# A minibinder for a Rhodobacterales CoA-binding domain

This site asks a binder to cover greasy side chains while satisfying the charged ones around them, much of this on loops. The target, a CoA-binding domain-containing protein from Rhodobacterales, presents phenylalanine, leucine and methionine among arginines, lysines and acidic residues.

Target sequence: MTDAELREILQTTKVIAVVGFSAKPDRASHYVAAFLQAKGYRVIPVNPGLAGQSFLGETVFADLAAIPAEIAVDMVDIFRAPEAVPGIVEEALAHLPALRTVWMQLGVISEEGATLARAAGKRVVMDHCPKMEIPRLGL

The starting design has 69 residues and three helices: QSREREREEREFREFRDFLREFLRFELRFDDRENPSEEAERRYERRSREFRRRFERRFSDDYYRYYFEQ

Backbone model:
């Protein structure tokens, strides 16, 4: 993934589903989500254990299928262990018609998930943190 | 110019590698349901240890930017 590709993804993304969102502010899946919202992205938190609660001014959804169709999620940002990623990608492909990008957080690498997403024409970022990349790229 | 860019890129990679180790631990810990009190204390100890190591190894600007923003 080149810096030009990363910059293009981050500049054209509008709505990000954060899969594995945490209610605890000291967790990356919380403070990265808050950072993205502060940068102007709409952040949709996803966690079955928090479903129905409100964080960052948004309802937490149990899974990607539960997100209302009128919310045009164009990126999933995955904060789950690598073995969970292929199922999350399959769910995203099945339920998110506006999806353009599958983003796996720093420390998350799933070649199987990447293969599935790329075969469906999606852009894939693995092992990156947008909170680190956005300032590095001057965004 | 070139040497400064190379140094900045190297420091960023070291920061990313350092953070990756902790974030892998955090993600796997959070994937567990209903952690015991002992498991929670272990997370807290490792988080504190990570932050101390971070503060010793990297400039205050990286720490404040990442954890306080």
């Amino acid at each position: 993934m080149t810096d030009a590709e990363l910059r293009e993804i981050l500049q054209t993304t509008k709505v990000i589903a954060v899969v594995g969102f945490s209610a605890k502010p000291d967790r990356a899946s919380h403070y990265v989500a808050a950072f993205l919202q502060a940068k102007g992205y709409r952040v949709i938190p996803v966690n079955p254990g928090l479903a129905g609660q409100s964080f960052l001014g948004e309802t937490v959804f149990a899974d990607l299928a539960a997100i209302p169709a009128e919310i045009a999620v164009d990126m999933v940002d995955i904060f789950r262990a690598p073995e969970a990623v292929p199922g999350i990608v399959e769910e995203a492909l099945a339920h998110l018609p506006a999806l353009r990008t599958v983003w796996m957080q720093l420390g998350v690498i799933s070649e199987e998930g990447a293969t599935l997403a790329r075969a469906a024409g999606k852009r894939v970022v693995m092992d990156h943190c947008p909170k680190m990349e956005i300032p590095r790229l001057g965004l | 110019q070139s040497r400064e860019r190379e140094r900045e890129e190297r420091e960023f990679r070291e920061f990313r590698d350092f953070l990756r180790e902790f974030l892998r631990f955090e993600l796997r810990f959070d994937d567990r349901e209903n952690p015991s009190e002992e498991a929670e204390r272990r997370y807290e100890r490792r988080s504190r240890e990570f932050r101390r190591r971070f503060e010793r190894r990297f400039s205050d600007d990286y720490y404040r930017y990442y954890f306080e923003q």

All structures and binding effects here come from computation, not measurement. Mutations always refer to the binder, and each trial is built on and compared with the best design so far.

## Along the first helix and across to the third

Trial 1 puts Leu23→Lys/Tyr66→His in the binder, which is predicted to weaken binding. Lys23 gains a hydrogen bond to target Tyr31 but leaves target Leu106. The shorter His66 loses tyrosine's hydrogen bonds to target Tyr31 and Lys131, so both changes plausibly cost contact.

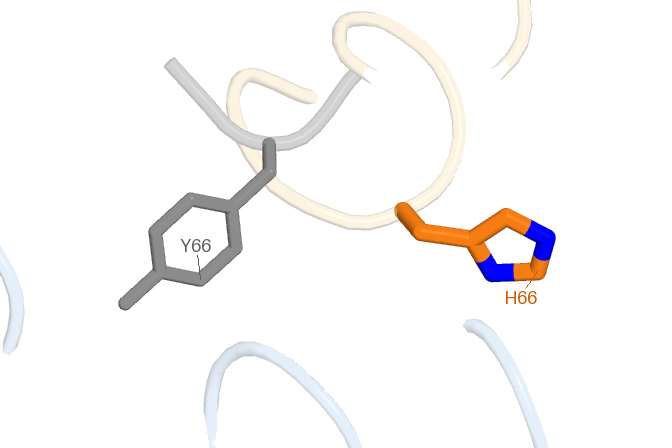
Tyr66→His, with the old binder laid onto the new pose and no target residue near enough to draw; close-ups show old side chains in gray, new ones in orange and target residues in blue. In every panel, a dashed line is a polar contact in that particular model; the text counts only contacts that most of the models share.

Following Arg20→Tyr/Phe67→Trp in trial 2, the binder is expected to bind far less tightly. No reliable pose emerges. Arg20 had lain against target Leu106 and Gly107 and formed a salt bridge with Asp127, which tyrosine cannot replace. Phe67 had only grazed the target.

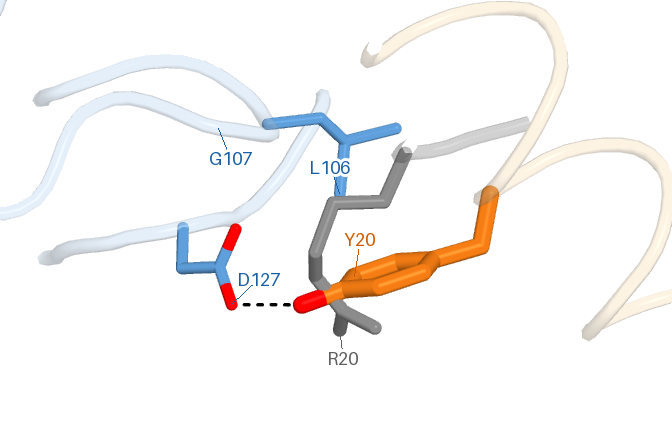
Arg20→Tyr beside target Leu106, Gly107 and Asp127.

Trial 3, Arg16→Leu/Arg20→Tyr/Leu27→Phe, is worth a look because it greatly impairs predicted binding. Again the binder cannot be placed reliably. The shared Arg20 mutation is a suspect, although Arg16 had covered target Leu106 and Met132, and Leu27 had met target Phe79.

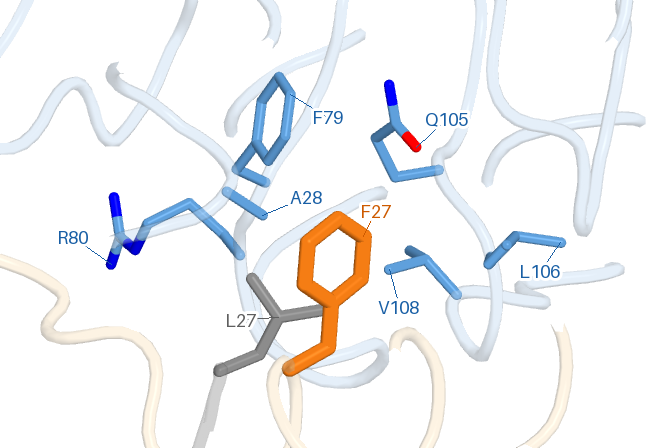
Leu27→Phe near target Phe79, Arg80 and Leu106.

What Tyr65→Phe/Gln69→Val does to predicted binding in trial 4 is leave it about the same. Phe65 keeps target Pro135, adds Met132 and makes a backbone hydrogen bond to Lys131, while Val69 reaches target Ala34. Binder Leu19 leaves target Leu106, perhaps offsetting these gains. The starting design stays.

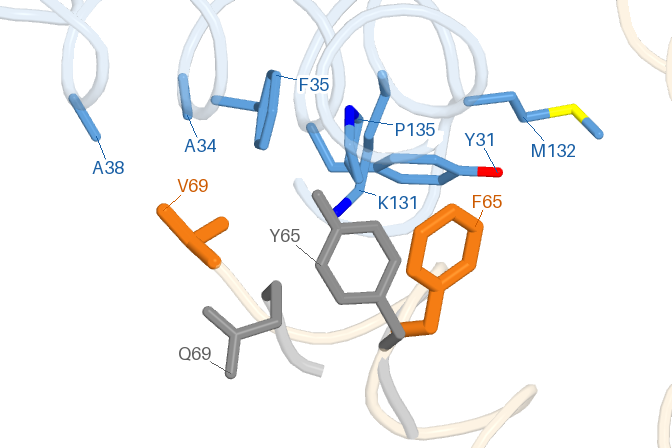
Tyr65→Phe/Gln69→Val near target Ala34, Lys131, Met132 and Pro135.

## The Phe79 and Arg27 loops

Trial 5 puts Leu27→Ile/Tyr43→Phe in the binder, which is predicted to strengthen binding. Ile27 keeps target Phe79 and adds Arg80 and Gln105, suggesting that its branched shape suits this surface. Phe43 rests against target Arg27 as tyrosine did. Neither mutation is tested alone, and both are carried forward.

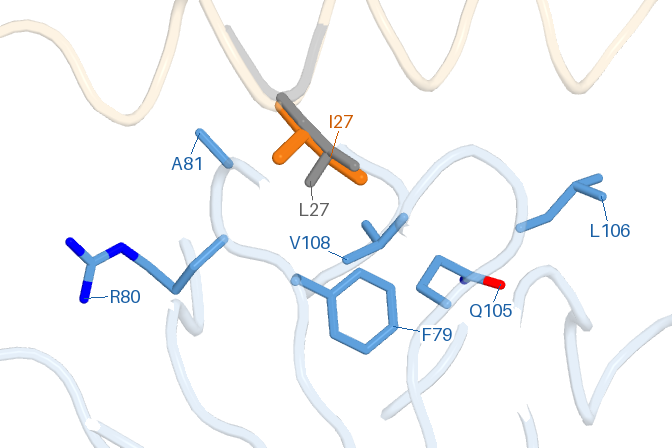
Leu27→Ile beside target Phe79, Arg80 and Gln105.

Following Ile27→Tyr/Asp31→Glu in trial 6, the binder is expected to bind about as tightly as the best design so far. Tyr27 reaches target Val108 and hydrogen-bonds to the Leu106 backbone. Glu31 keeps the bond to the target's Ala81 backbone but loses the Arg80 salt bridge. Gains and losses may cancel, and neither mutation is kept.

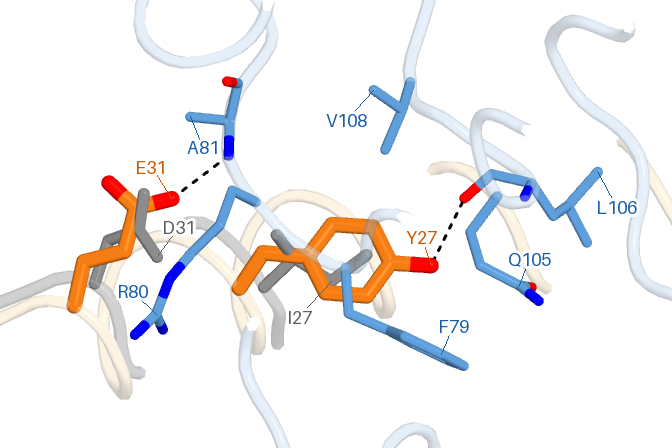
Ile27→Tyr/Asp31→Glu near target Phe79, Arg80, Ala81 and Val108.

Trial 7, Arg28→Lys/Phe29→Val/Glu44→Leu, is of interest because it impairs predicted binding. Lys28 keeps the charge but loses the salt bridge to target Glu83, perhaps lacking arginine's reach. Val29 gives up a marginal contact with target Arg27. Leu44 removes a like charge near target Asp26, but any relief is apparently outweighed.

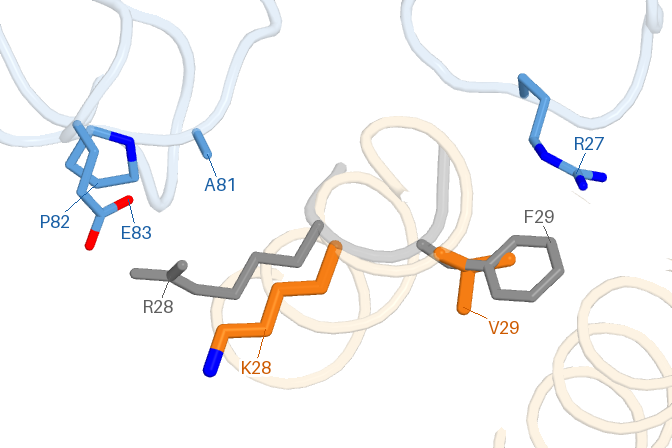
Arg28→Lys/Phe29→Val near target Arg27 and Glu83.

What Arg20→Glu/Glu26→Ser/Phe29→Asp does to predicted binding in trial 8 is weaken it sharply. With no dependable pose, only the old contacts offer clues. Glu20 would face target Asp127 with a like charge, and Ser26 is probably too short to inherit glutamate's hydrogen bond to the target's Ala28 backbone.

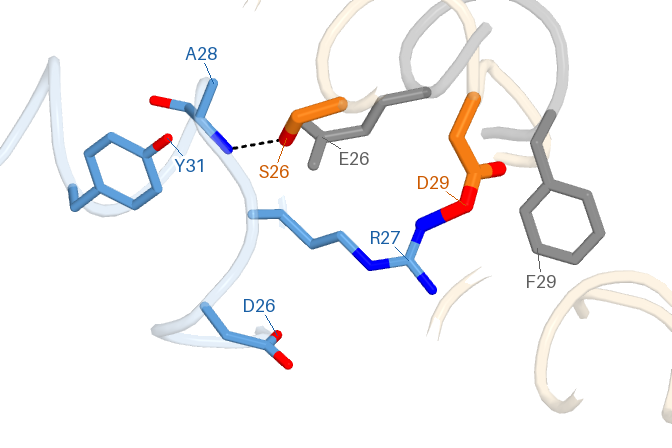
Glu26→Ser/Phe29→Asp near target Asp26, Arg27 and Ala28.

Trial 9 puts Glu26→Asp/Asp30→Ala in the binder, which is predicted to weaken binding. Asp26 preserves glutamate's contacts with target Arg27 and Ala28. Ala30, with no carboxylate, loses the salt bridge to target Arg27, making it the likelier cause.

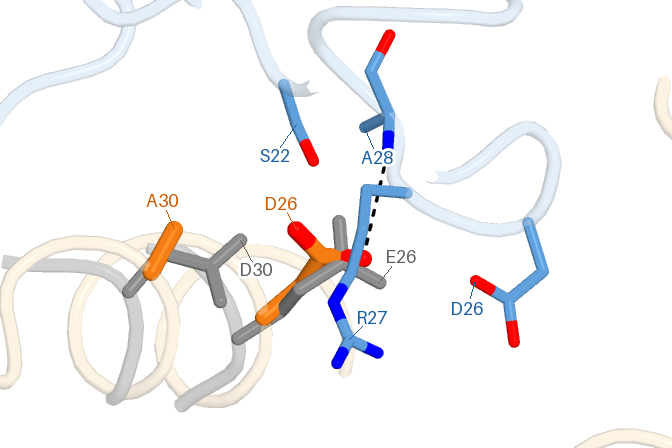
Glu26→Asp/Asp30→Ala beside target Arg27 and Ala28.

Following Arg20→His/Glu26→Val/Tyr65→Phe in trial 10, the binder is expected to bind much less tightly. His20 still touches target Leu106 but forms no salt bridge to Asp127, and Val26 cannot hydrogen-bond to the target's Ala28 backbone. Phe65 behaves as in trial 4, which points toward the lost polar bonds.

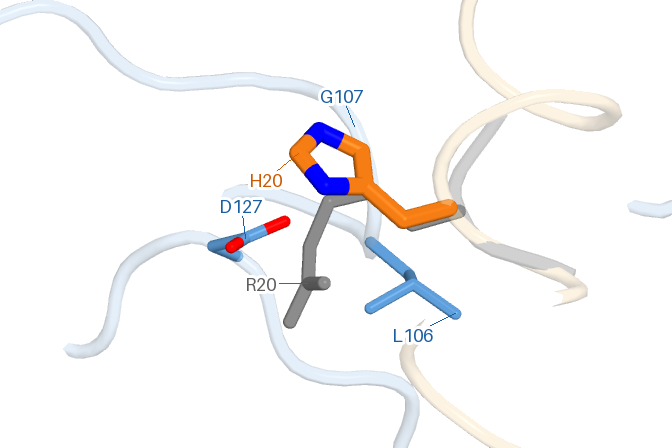
Arg20→His beside target Leu106, Gly107 and Asp127.

## The Met132 patch and the outer face

Trial 11, Asp61→Leu/Tyr65→Phe/Glu68→Gly, is worth a look because it improves predicted binding. Phe65 moves from target Pro135 to sit among Tyr31, Cys129, Lys131 and Met132, with a backbone hydrogen bond to Lys131, while binder Tyr66 gives up its hydrogen bonds. Positions 61 and 68 make no lasting target contact before or after. Since Phe65 brought no gain in earlier combinations, they may help it settle indirectly. All three are carried forward.

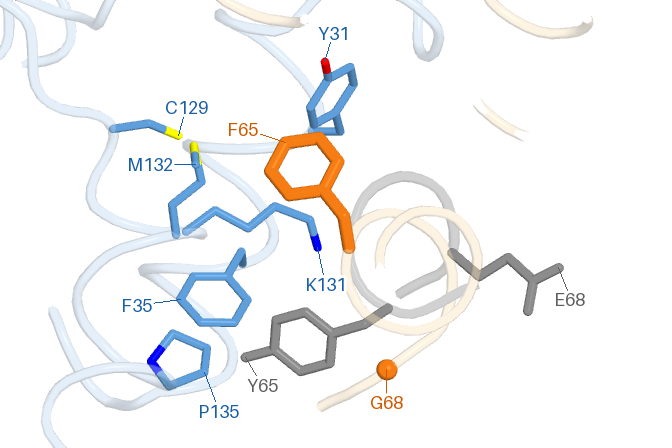
Tyr65→Phe/Glu68→Gly near target Tyr31, Cys129, Lys131 and Met132.

What Glu4→Arg/Glu21→Pro does to predicted binding in trial 12 is leave it essentially unchanged. Neither first-helix position engages the target, before or after. Proline can still disrupt a helix, so this says little about folding. Neither mutation is kept.

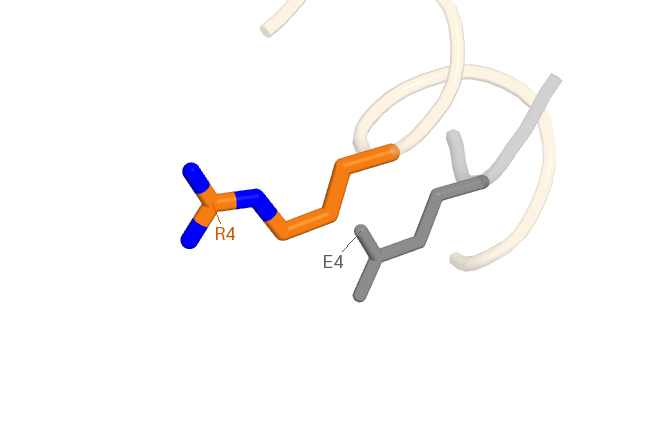
Glu4→Arg, with no target residue near enough to draw.

Trial 13 puts Phe22→Leu/Leu23→Met/Tyr66→Arg in the binder, which is predicted to weaken binding. Met23 keeps target Ala28 and Leu106 and adds Gln105 and Cys129. Arg66 still meets target Tyr31, and position 22 stays off the interface. The contacts do not explain the loss.

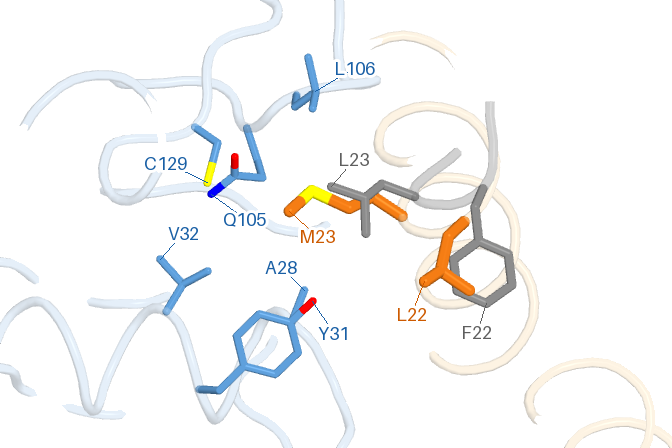
Leu23→Met/Phe22→Leu near target Ala28, Gln105, Leu106 and Cys129.

## The charged rim and its hydrophobic neighbours

Following Glu26→Ala/Ile27→Ser/Tyr66→Phe in trial 14, the binder is expected to bind far less tightly. Ala26 loses the bond to the target's Ala28 backbone, and Ser27 only brushes target Phe79. Binder Arg28 and Asp31 also lose their salt bridges, suggesting that the smaller side chains loosen this whole stretch. Phe66 stays against target Tyr31.

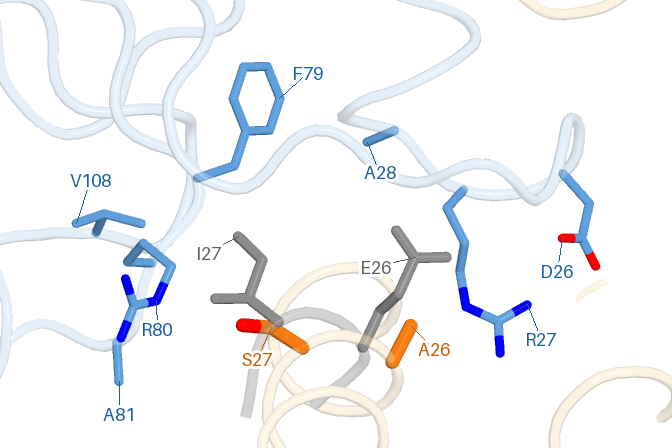
Ile27→Ser/Glu26→Ala near target Arg27, Ala28, Phe79 and Arg80.

Trial 15, Phe12→Glu/Asp31→Trp/Gly68→Trp, is of interest because it impairs predicted binding. Glu12 abandons target Met132 and hardly reaches Arg136. Trp31 lies against target Pro48 and Arg80 but sacrifices the Arg80 salt bridge and the Ala81 backbone bond, while Trp68 only skims target Lys131. Added bulk seems a poor substitute for matched chemistry.

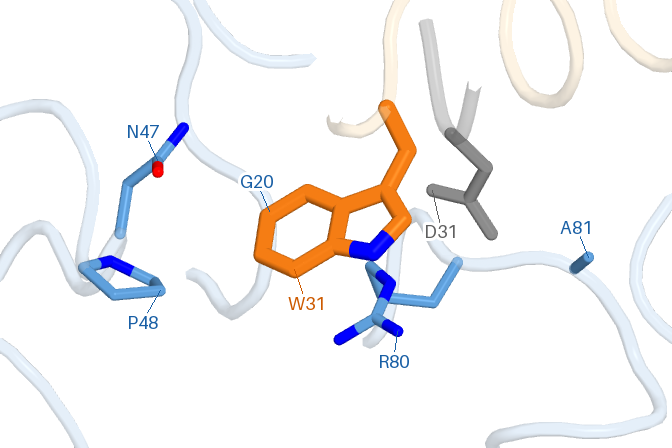
Asp31→Trp near target Pro48, Arg80 and Ala81.

What Asp30→Glu/Phe43→Val/Phe65→Val does to predicted binding in trial 16 is weaken it greatly. Glu30 retains the salt bridge to target Arg27, but Val43 scarcely reaches that arginine, and Val65 withdraws from target Tyr31, Cys129 and Met132. Valine is probably too small to replace these rings.

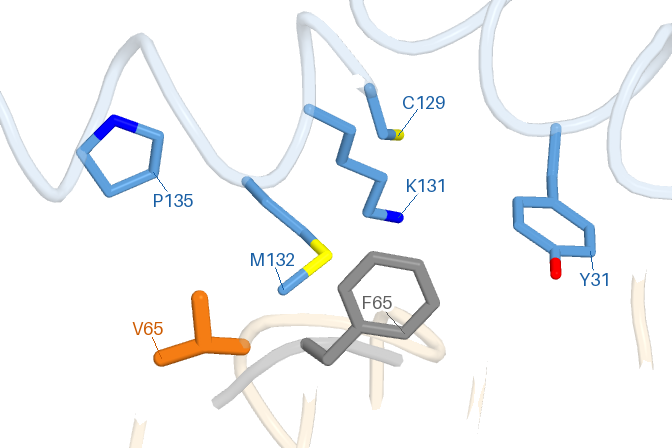
Phe65→Val near target Tyr31, Cys129, Lys131 and Met132.

Trial 17 puts Leu19→Ile/Glu26→Lys/Glu40→Lys in the binder, which is predicted to weaken binding severely. No credible pose results. Glu26 had lain beside target Arg27 and Glu40 had paired with target Lys24, so the lysines probably introduce repulsion. Reshaping Leu19, which covered target Leu106 and Met132, may also contribute.

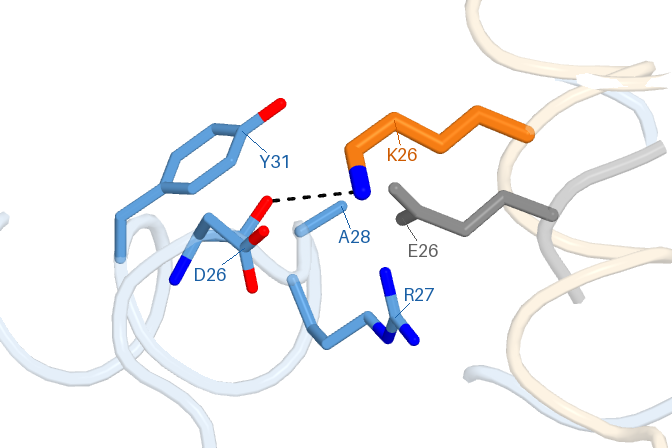
Glu26→Lys near target Asp26, Arg27 and Ala28.

Following Phe12→Glu/Glu26→Trp in trial 18, the binder is expected to bind much less tightly. Glu12 again leaves target Met132. Trp26 touches target Asp26 and Arg27 but loses the Ala28 backbone bond. The drop exceeds that of trial 15, hinting that position 26 matters, though the accompanying mutations differ.

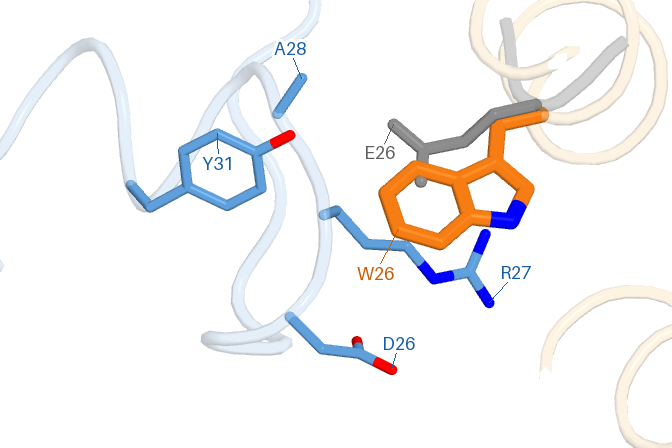
Glu26→Trp beside target Asp26, Arg27 and Ala28.

Trial 19, Phe15→Leu/Leu23→Met/Glu26→Val, is worth a look because it impairs predicted binding. Leu15 keeps target Met132 and Met23 adds target Gln105, but Val26 again lacks the bond to the target's Ala28 backbone. Binder Leu19 and Phe65 also slip from target Leu106 and Cys129, respectively, so the cost may be shared.

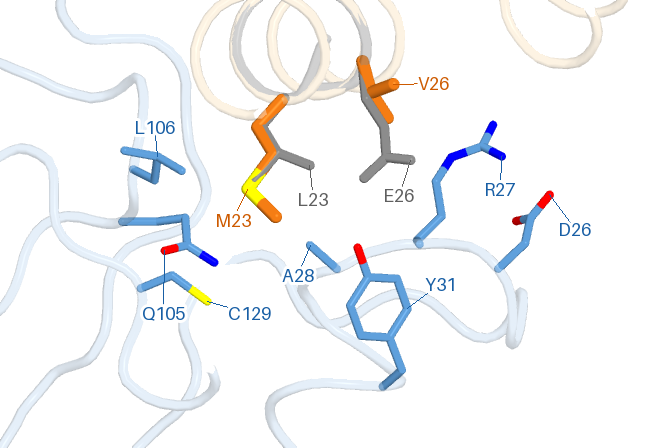
Leu23→Met/Glu26→Val near target Arg27, Ala28, Gln105 and Leu106.

## The whole interface

The best design overall comes from trial 11 and carries Leu27→Ile/Tyr43→Phe/Asp61→Leu/Tyr65→Phe/Glu68→Gly. It is predicted to bind far better than the start, with a confidently modelled interface.

Final sequence: QSREREREEREFREFRDFLREFLRFEIRFDDRENPSEEAERRFERRSREFRRRFERRFSDLYYRFYFGQ

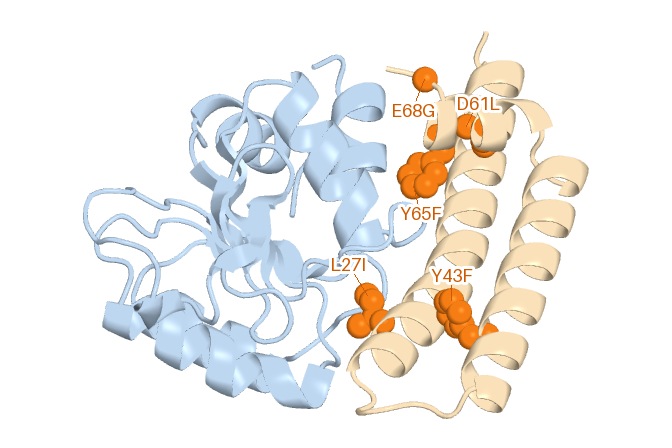
The final complex, with the target pale blue, the binder pale orange and side chains that differ from the start as orange spheres.

Because every trial combines mutations, preferences at single positions are inferences. The predictions favor hydrophobic cover over target Met132 and Leu106, supplied by binder Phe12, Phe15, Leu19 and Leu23 with the stem of Arg16. They favor a substantial side chain at binder position 27 against target Phe79, with isoleucine retained and tyrosine apparently tolerated. Rings suit binder position 43, against target Arg27, and position 65, beside target Tyr31 and Met132.

Around this core, the predictions favor matched charges: binder Arg20 with target Asp127, and binder Arg28 with target Glu83. Acids at binder positions 30, 31 and 40 meet target Arg27, Arg80 and Lys24, respectively. Position 26 appears to need a carboxylate that can bond to the target's Ala28 backbone.

The predictions argue against replacing Arg20 or removing the acid at position 26, since every such variant fares worse. They also disfavor reversing these charges, shrinking the side chains at 27, 43 and 65, putting a charge at 12 or 23, and trading a polar bond for bulk alone.